Student: What is the starting design, and how does it sit on its target?

Tutor: It is a 94-residue minibinder against a YmgB/AriR family biofilm development regulator from Erwiniaceae. Every structure and outcome here is a prediction, not a measurement.

Student: The target sequence is MPQTRVGPALQNYLDSPDEQYATEAAIIGSIVRKLVATTGHVNNRAIILALVNELESKNNPIHQDVLRNCLQIVVGHTPDENN

The starting binder is MDEDEKEFSIKDFLIVIKAAKALINDGGDDDEIYTVVIAFFSREFKRNKIKSEKIARKLLRVVLEIIDDDDIDEDKIESIANFFIPVIKDLIKR

Modelled complex:
Amino acid sequence: MPQTRVGPALQNYLDSPDEQYATEAAIIGSIVRKLVATTGHVNNRAIILALVNELESKNNPIHQDVLRNCLQIVVGHTPDENN
Amino acid sequence: MDEDEKEFSIKDFLIVIKAAKALINDGGDDDEIYTVVIAFFSREFKRNKIKSEKIARKLLRVVLEIIDDDDIDEDKIESIANFFIPVIKDLIKR
């Protein structure tokens, strides 16, 4: 069964992001909306792959740094297994 | 042109590892992890695809070994990164 929602930790962050990362949160939110609109589902894997595709296509170091911050936010709010 | 470039760092290595773990946990495969690796070398890939692919595949093997080993935590990952970043830089110079 496809997953149709991001994890609760990431969703809570995107609902109330730190002001200094407002741009990164907006990018992640845009990706989530695009994934839902195009495929009908979203999970952390899909978000990571979308960010990676954007990072691969950018040549501007400022854009690349923003996308790396996006990745850090997503992976930092993805629950690890408690083992 | 060369002077503003961010070198691959411990922070970048940690992001790659955490992203790879997240991909595997969600059912991803080695090809998807490879995509993460090459995204961090995107500029080098545009300059020299064959050389960058060799480096990225070596790094992919290191990443796969790290994520396969349940005993490795963030402290150990940092120690491994400190060892491997000079190796990666040396391979890029060659």
């Amino acid at each position: 069964m496809p997953q149709t929602r991001v994890g609760p930790a990431l969703q809570n962050y995107l609902d109330s992001p730190d002001e200094q990362y407002a741009t990164e949160a907006a990018i992640i939110g845009s990706i989530v909306r695009k994934l839902v609109a195009t495929t009908g589902h979203v999970n952390n894997r899909a978000i990571i792959l979308a960010l990676v595709n954007e990072l691969e296509s950018k040549n501007n170091p400022i854009h690349q740094d923003v996308l790396r911050n996006c990745l850090q936010i997503v992976v930092g709010h993805t629950p690890d297994e408690n083992n | 042109m060369d002077e503003d470039e961010k070198e691959f760092s411990i922070k970048d290595f940690l992001i790659v590892i955490k992203a790879a773990k997240a991909l595997i946990n969600d059912g991803g495969d080695d090809d998807e992890i490879y995509t993460v690796v090459i995204a961090f070398f995107s500029r080098e890939f545009k300059r020299n695809k064959i050389k960058s692919e060799k480096i990225a595949r070596k790094l992919l093997r290191v990443v796969l070994e790290i994520i396969d080993d349940d005993d490795i935590d963030e402290d150990k990952i940092e120690s491994i990164a400190n060892f491997f970043i000079p190796v990666i830089k040396d391979l890029i110079k060659r």

Where do they meet?

Tutor: Mostly along the binder's first two helices. Its I15, K18, L23, T35, V36, A39 and F40 rest on a largely nonpolar target surface including I48, L49, V52, L55, L71 and V75. Around that, binder D26 and E32 engage target R45, while binder K6, S42 and K46 reach target D65, Q64 and N59, respectively. Each step makes substitutions in the best binder so far, called the reference.

Student: How does R43S fare against the starting design?

Tutor: It is predicted to fare far worse. Binder R43, in helix 3, only grazes target N59, P61 and Q64, yet the serine variant has no reliable docking position. Such faint contacts do not explain the loss.

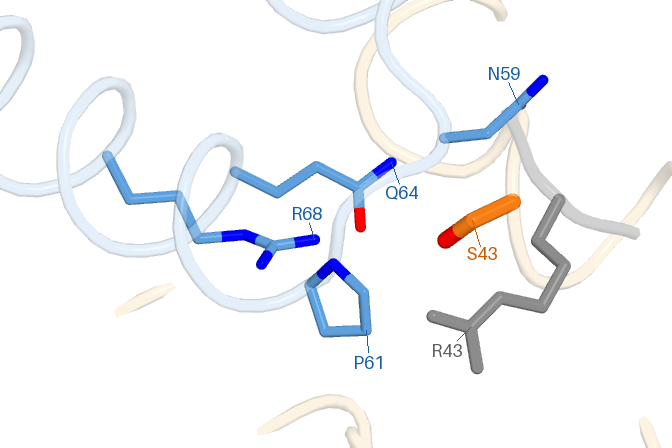
R43S near target N59, P61, Q64 and R68, with the old side chain gray, the new one orange and target residues blue. In every panel, a dashed line is a polar contact in that particular model; the text counts only contacts that most of the models share.

Student: K18E with S42A: keep or toss?

Tutor: Toss; predicted binding worsens greatly, and the placement becomes uncertain. K18 lay against target V75, and S42 hydrogen-bonded to target Q64. Reversing the charge or removing the hydroxyl could each be responsible.

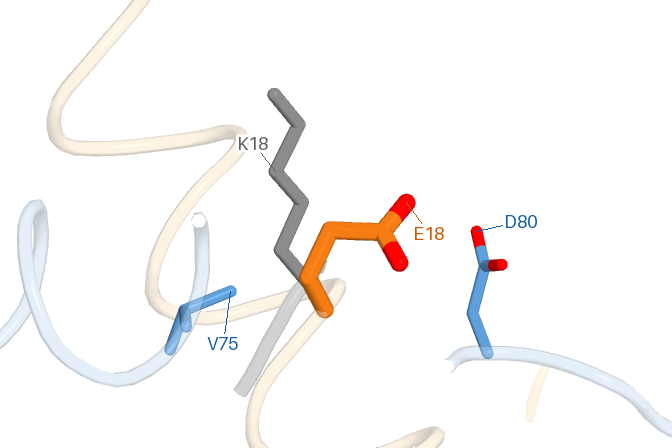
K18E with target V75 and D80.

Student: Would swapping in K18R with L23F improve the reference?

Tutor: No, a large predicted setback, without a dependable pose. L23, in helix 1, nestles against target R45, I48 and L49, where a ring may not fit. But K18, beside target V75, changes too, so blame cannot be assigned.

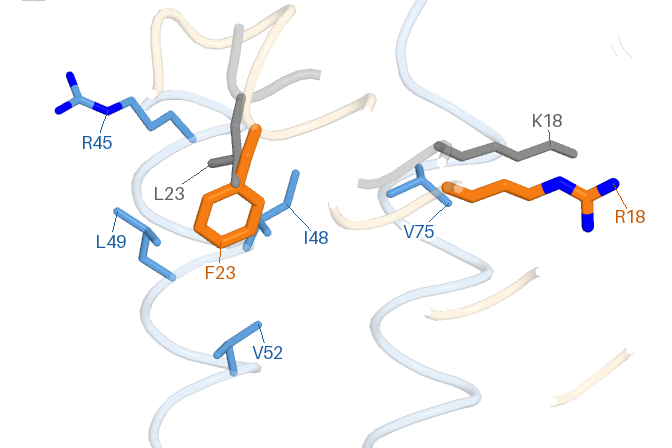
L23F and K18R laid onto the reference pose, with target R45, I48, L49, V52 and V75.

Student: How does E32P fare?

Tutor: Far worse in the prediction, with no settled binding mode. E32 forms a salt bridge with target R45 and touches L49. Proline removes the charge and a backbone hydrogen-bond donor, so it may also disturb helix 2.

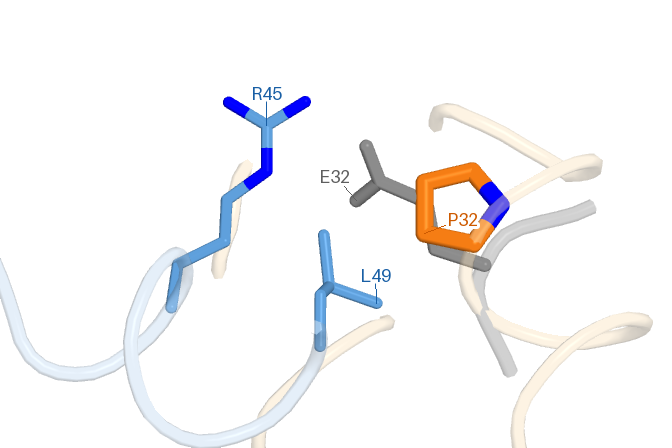
E32P laid onto the reference pose, with target R45 and L49.

Student: L23Y on its own: keep or toss?

Tutor: Toss; expected binding falls sharply, and no clear pose emerges. Both aromatic replacements have now fared badly, this one unaccompanied. The spot against target R45, I48 and L49 probably suits leucine's smaller, branched shape.

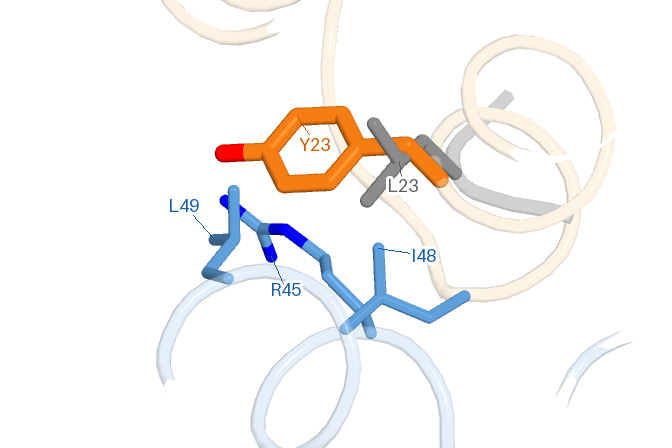
L23Y laid onto the reference pose, with target R45, I48 and L49.

Student: Would G27Q be an improvement?

Tutor: No, a large computed setback, with docking left uncertain. G27 scarcely meets target R45, so contacts say little. The loop between helices 1 and 2 may need backbone angles that glycine adopts most easily.

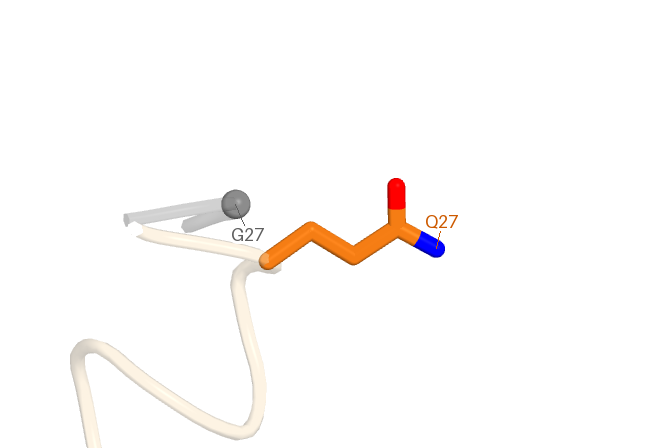
G27Q, with no target residue close enough to draw.

Student: How does F40I compare?

Tutor: It is predicted to fare about equally. F40, in helix 2, leans on target L55, R68 and L71; I40 instead makes a backbone hydrogen bond to R68. Binder R43 gains a salt bridge with target D65 but nears the like-charged R68, while binder S42 and K46 lose their hydrogen bonds. These shifts may cancel. The starting design remains the reference.

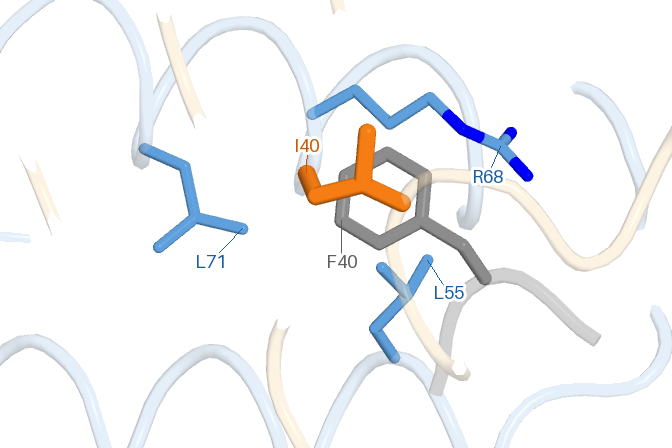
F40I with target L55, R68 and L71.

Student: D12Q with R43H: keep or toss?

Tutor: Toss; modelled binding is much worse, with no trustworthy placement. D12 only brushed target R68, as R43 did target N59, P61 and Q64. Removing the acid might weaken attraction to R68, but these contacts cannot explain the result or separate the substitutions.

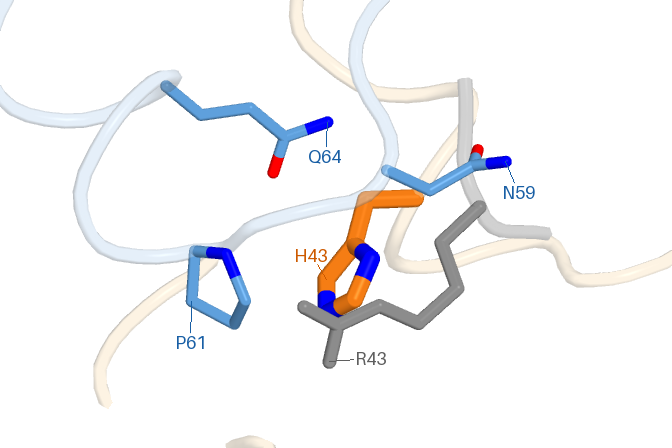
R43H with target N59, P61 and Q64.

Student: Would S42Q improve things?

Tutor: No, it is a large predicted setback, and the pose is unresolved. S42, in the loop after helix 2, hydrogen-bonds to target Q64. Glutamine can form such bonds too, but may be too long for this turn.

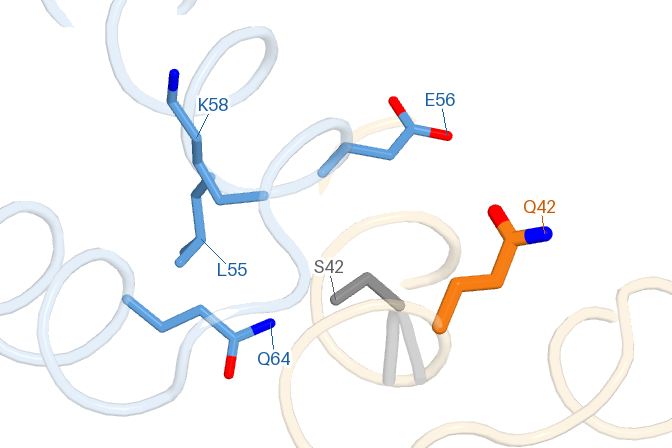
S42Q laid onto the reference pose, with target L55, E56, K58 and Q64.

Student: How does T35R fare?

Tutor: It fares better in the prediction and becomes the reference. T35, in helix 2, simply rested on target V52. Arginine keeps that contact and adds a hydrogen bond to target N53 and a salt bridge with E56. Its long stem and charged tip seem well suited to a nonpolar patch with a polar rim. Elsewhere, binder K11 gains a hydrogen bond to target Q72, and binder S42 and the A39 backbone gain bonds to target R68, though binder V36 leaves target V52.

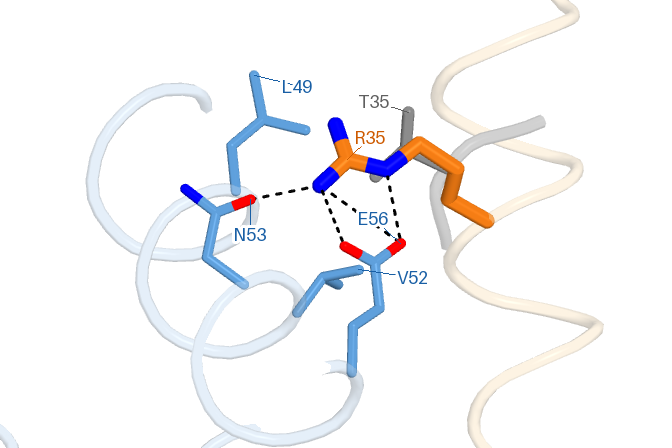
T35R with target L49, V52, N53 and E56.

Student: I15L: keep or toss?

Tutor: Toss; predicted binding worsens. Both side chains lie against target L71 and Q72, but the new hydrogen bonds from binder K11, A39 and S42 vanish. Leucine's different branching may shift how helix 1 sits.

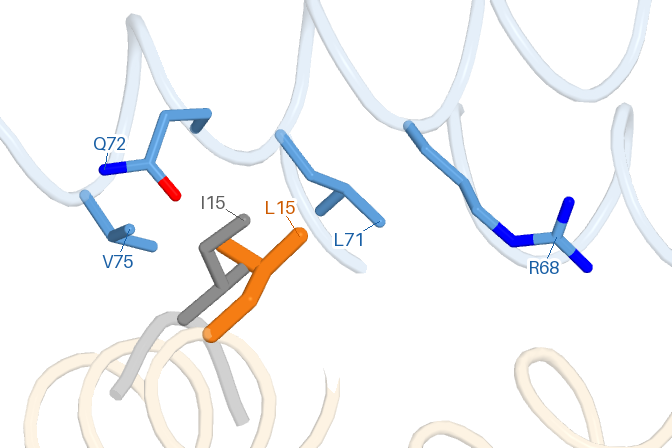
I15L with target R68, L71, Q72 and V75.

Student: Would K18V improve on the reference?

Tutor: No, a large setback is predicted. Valine still touches target V75, and binder E32 even gains packing against target R45, so the contacts offer no explanation. Lysine's reach or charge may matter.

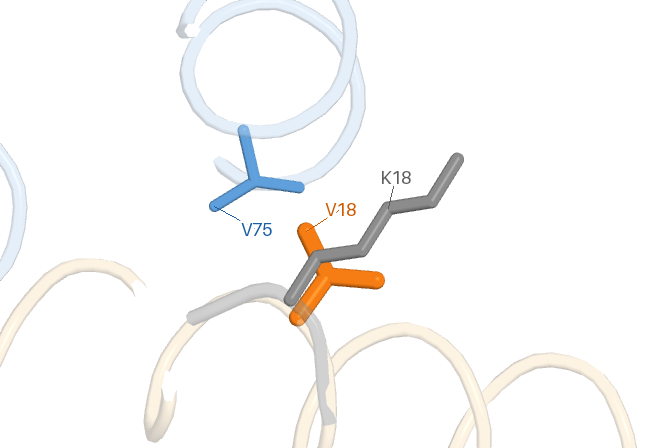
K18V with target V75.

Student: How does K6R with F40I fare?

Tutor: About equally by prediction, so neither is carried forward. K6 now only skims target D65, and R6 finds no lasting partner. I40 keeps phenylalanine's packing against target R68 and L71 and adds a backbone bond to R68. However, binder K11 loses target Q72, and binder I15 loses target L71.

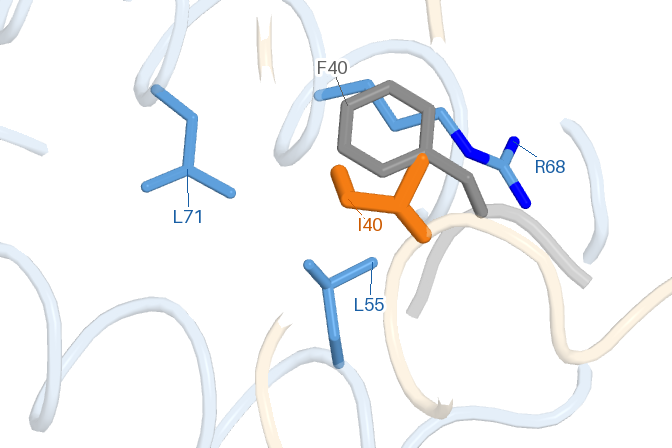
F40I with target L55, R68 and L71.

Student: A19R: keep or toss?

Tutor: Toss; computed binding worsens greatly, and no convincing pose remains. A19, in helix 1, sits against target I48. Arginine probably forces bulk and charge into a tight, nonpolar space.

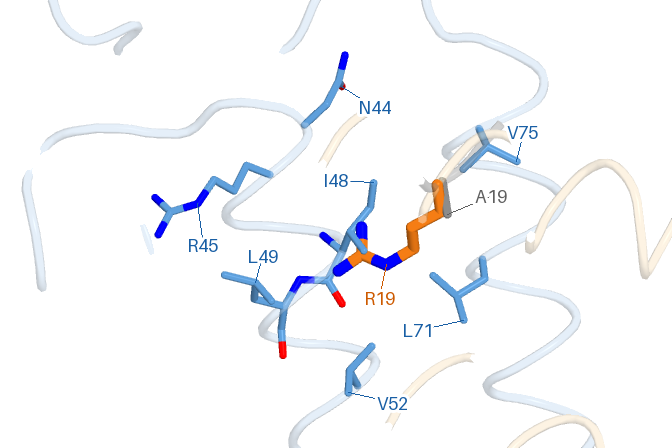
A19R laid onto the reference pose, with target N44, R45, I48, L49, V52, L71 and V75.

Student: Would D71N be an improvement?

Tutor: No, a lateral change in the prediction, so the reference stays. Neither residue in this binder loop maintains contact with the target, which may be why the lost charge matters little.

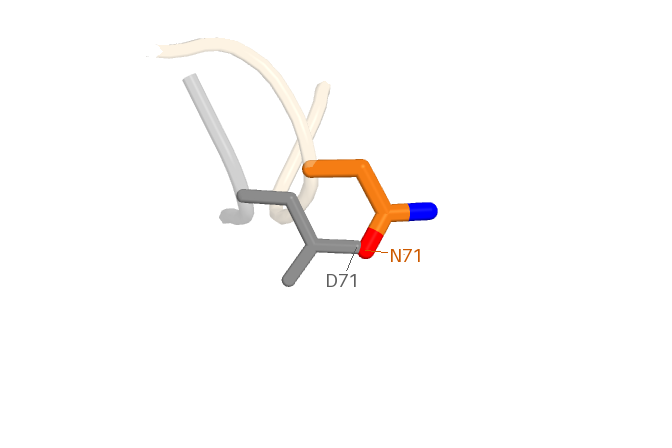
D71N, with no target residue close enough to draw.

Student: How do K6R, R43K and K46R fare together?

Tutor: They are predicted to fare better, and all three join T35R in the reference. Where K6 grazed target D65, R6 forms a salt bridge with it and lies against target R68. R43 had no stable partner, whereas K43 bonds to the backbone of target E56 and touches N59. K46 only brushed target N59, but R46 hydrogen-bonds to target Q64 and the L55 backbone. The binder's F41 backbone also bonds to target R68 as S42 lets go of it.

The added polar contacts plausibly outweigh having both new arginines near the positive R68, but no single substitution can take the credit.

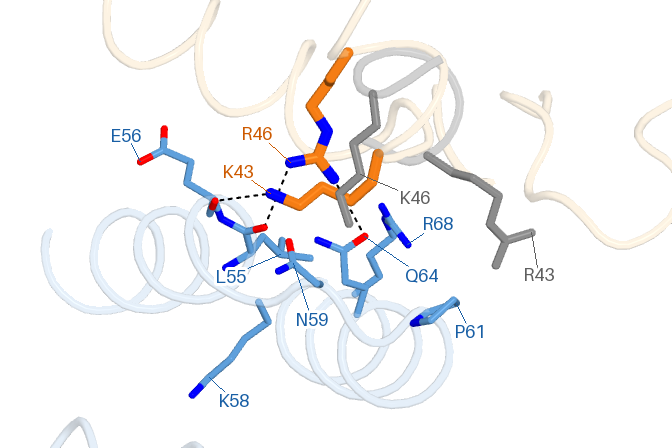
R43K and K46R with target L55, E56, K58, N59, P61, Q64 and R68.

Student: M1S with K43S: keep or toss?

Tutor: Keep both; predicted binding improves, making this the reference. Position 1 has no persistent target contact before or after. S43 trades lysine's contacts with target E56 and N59 for a hydrogen bond to Q64, and binder D4 settles against target P61. Contacts point toward position 43, though its effect is not isolated. Serine there fared far worse in the starting design, so its value apparently depends on the other substitutions.

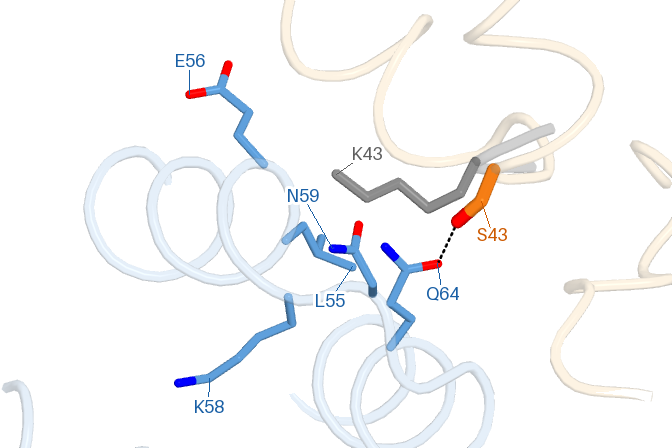
K43S with target L55, E56, K58, N59 and Q64.

Student: Would I15L with D71N improve the reference?

Tutor: No, a large predicted setback. L15 still meets target L71 and Q72, and binder N71 remains uninvolved. Binder A19 gains contact with target L71, but binder D4 leaves target P61 and A39 loses its backbone bond to target R68. Binder R46 trades target Q64 for the E56 backbone. Given their earlier separate results, I15L is the likelier cause.

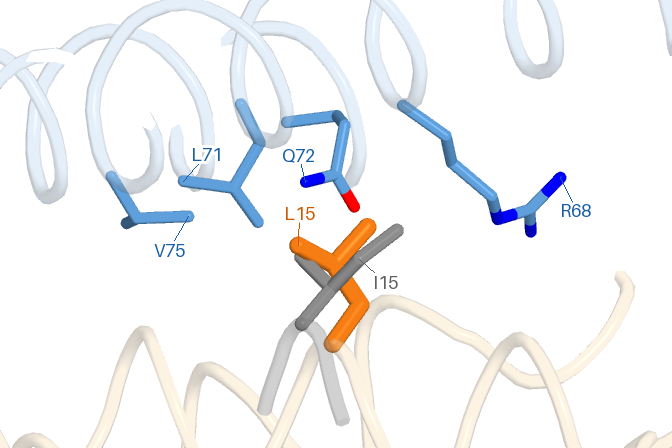
I15L with target R68, L71, Q72 and V75.

Student: How does K18I fare?

Tutor: Far worse, according to the prediction. Isoleucine keeps the contact with target V75, but binder D4 and R46 lose target P61 and Q64, respectively. As with valine, touching V75 seems insufficient; a branched replacement may disturb the wider fit.

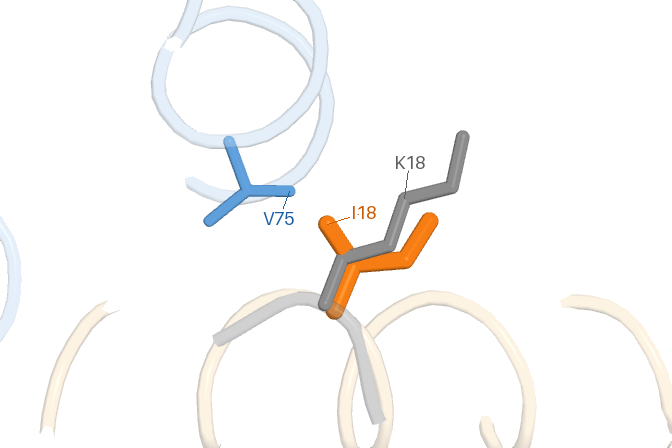
K18I with target V75.

Student: Which design is best overall?

Tutor: The one carrying M1S, K6R, T35R, R43S and K46R. It is predicted to bind far better than the start, with a confidently modelled interface.

Its sequence is SDEDEREFSIKDFLIVIKAAKALINDGGDDDEIYRVVIAFFSSEFRRNKIKSEKIARKLLRVVLEIIDDDDIDEDKIESIANFFIPVIKDLIKR

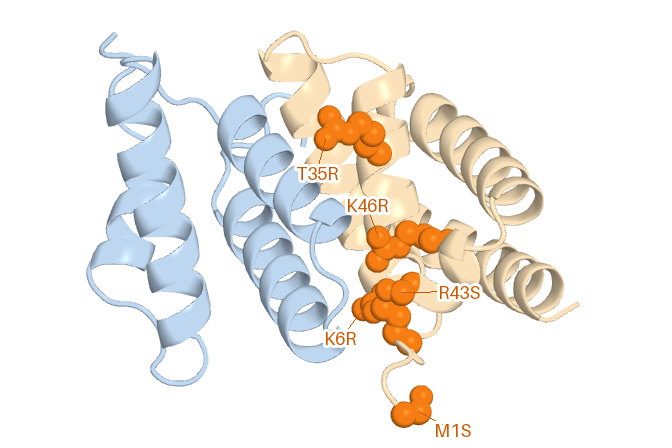
The final complex, with the target pale blue, the binder pale orange and side chains that differ from the start as orange spheres.

Student: What does this target want from a binder?

Tutor: The predictions favor a closely fitted nonpolar center: binder I15 against target L71 and Q72, small A19 near target I48, L23 against target R45, I48 and L49, and A39 against target L55. Binder position 40 accepts phenylalanine or isoleucine beside target R68 and L71, while position 18 prefers lysine beside target V75.

Around the rim, they favor complementary polar groups. Binder D26 and E32 hold target R45, and binder K11 reaches target Q72. Binder R35 spans target V52, N53 and E56, the one improvement traced to a single substitution. In the final combination, binder R6 pairs with target D65, binder S43 and R46 bond to target Q64, and the binder backbone at 39 and 41 engages target R68.

On the binder, they argue against leucine at 15, valine or isoleucine at 18, arginine at 19, aromatic rings at 23, proline at 32, and glutamine at 27 or 42. The best choice at 43 appears to depend on the rest of the design.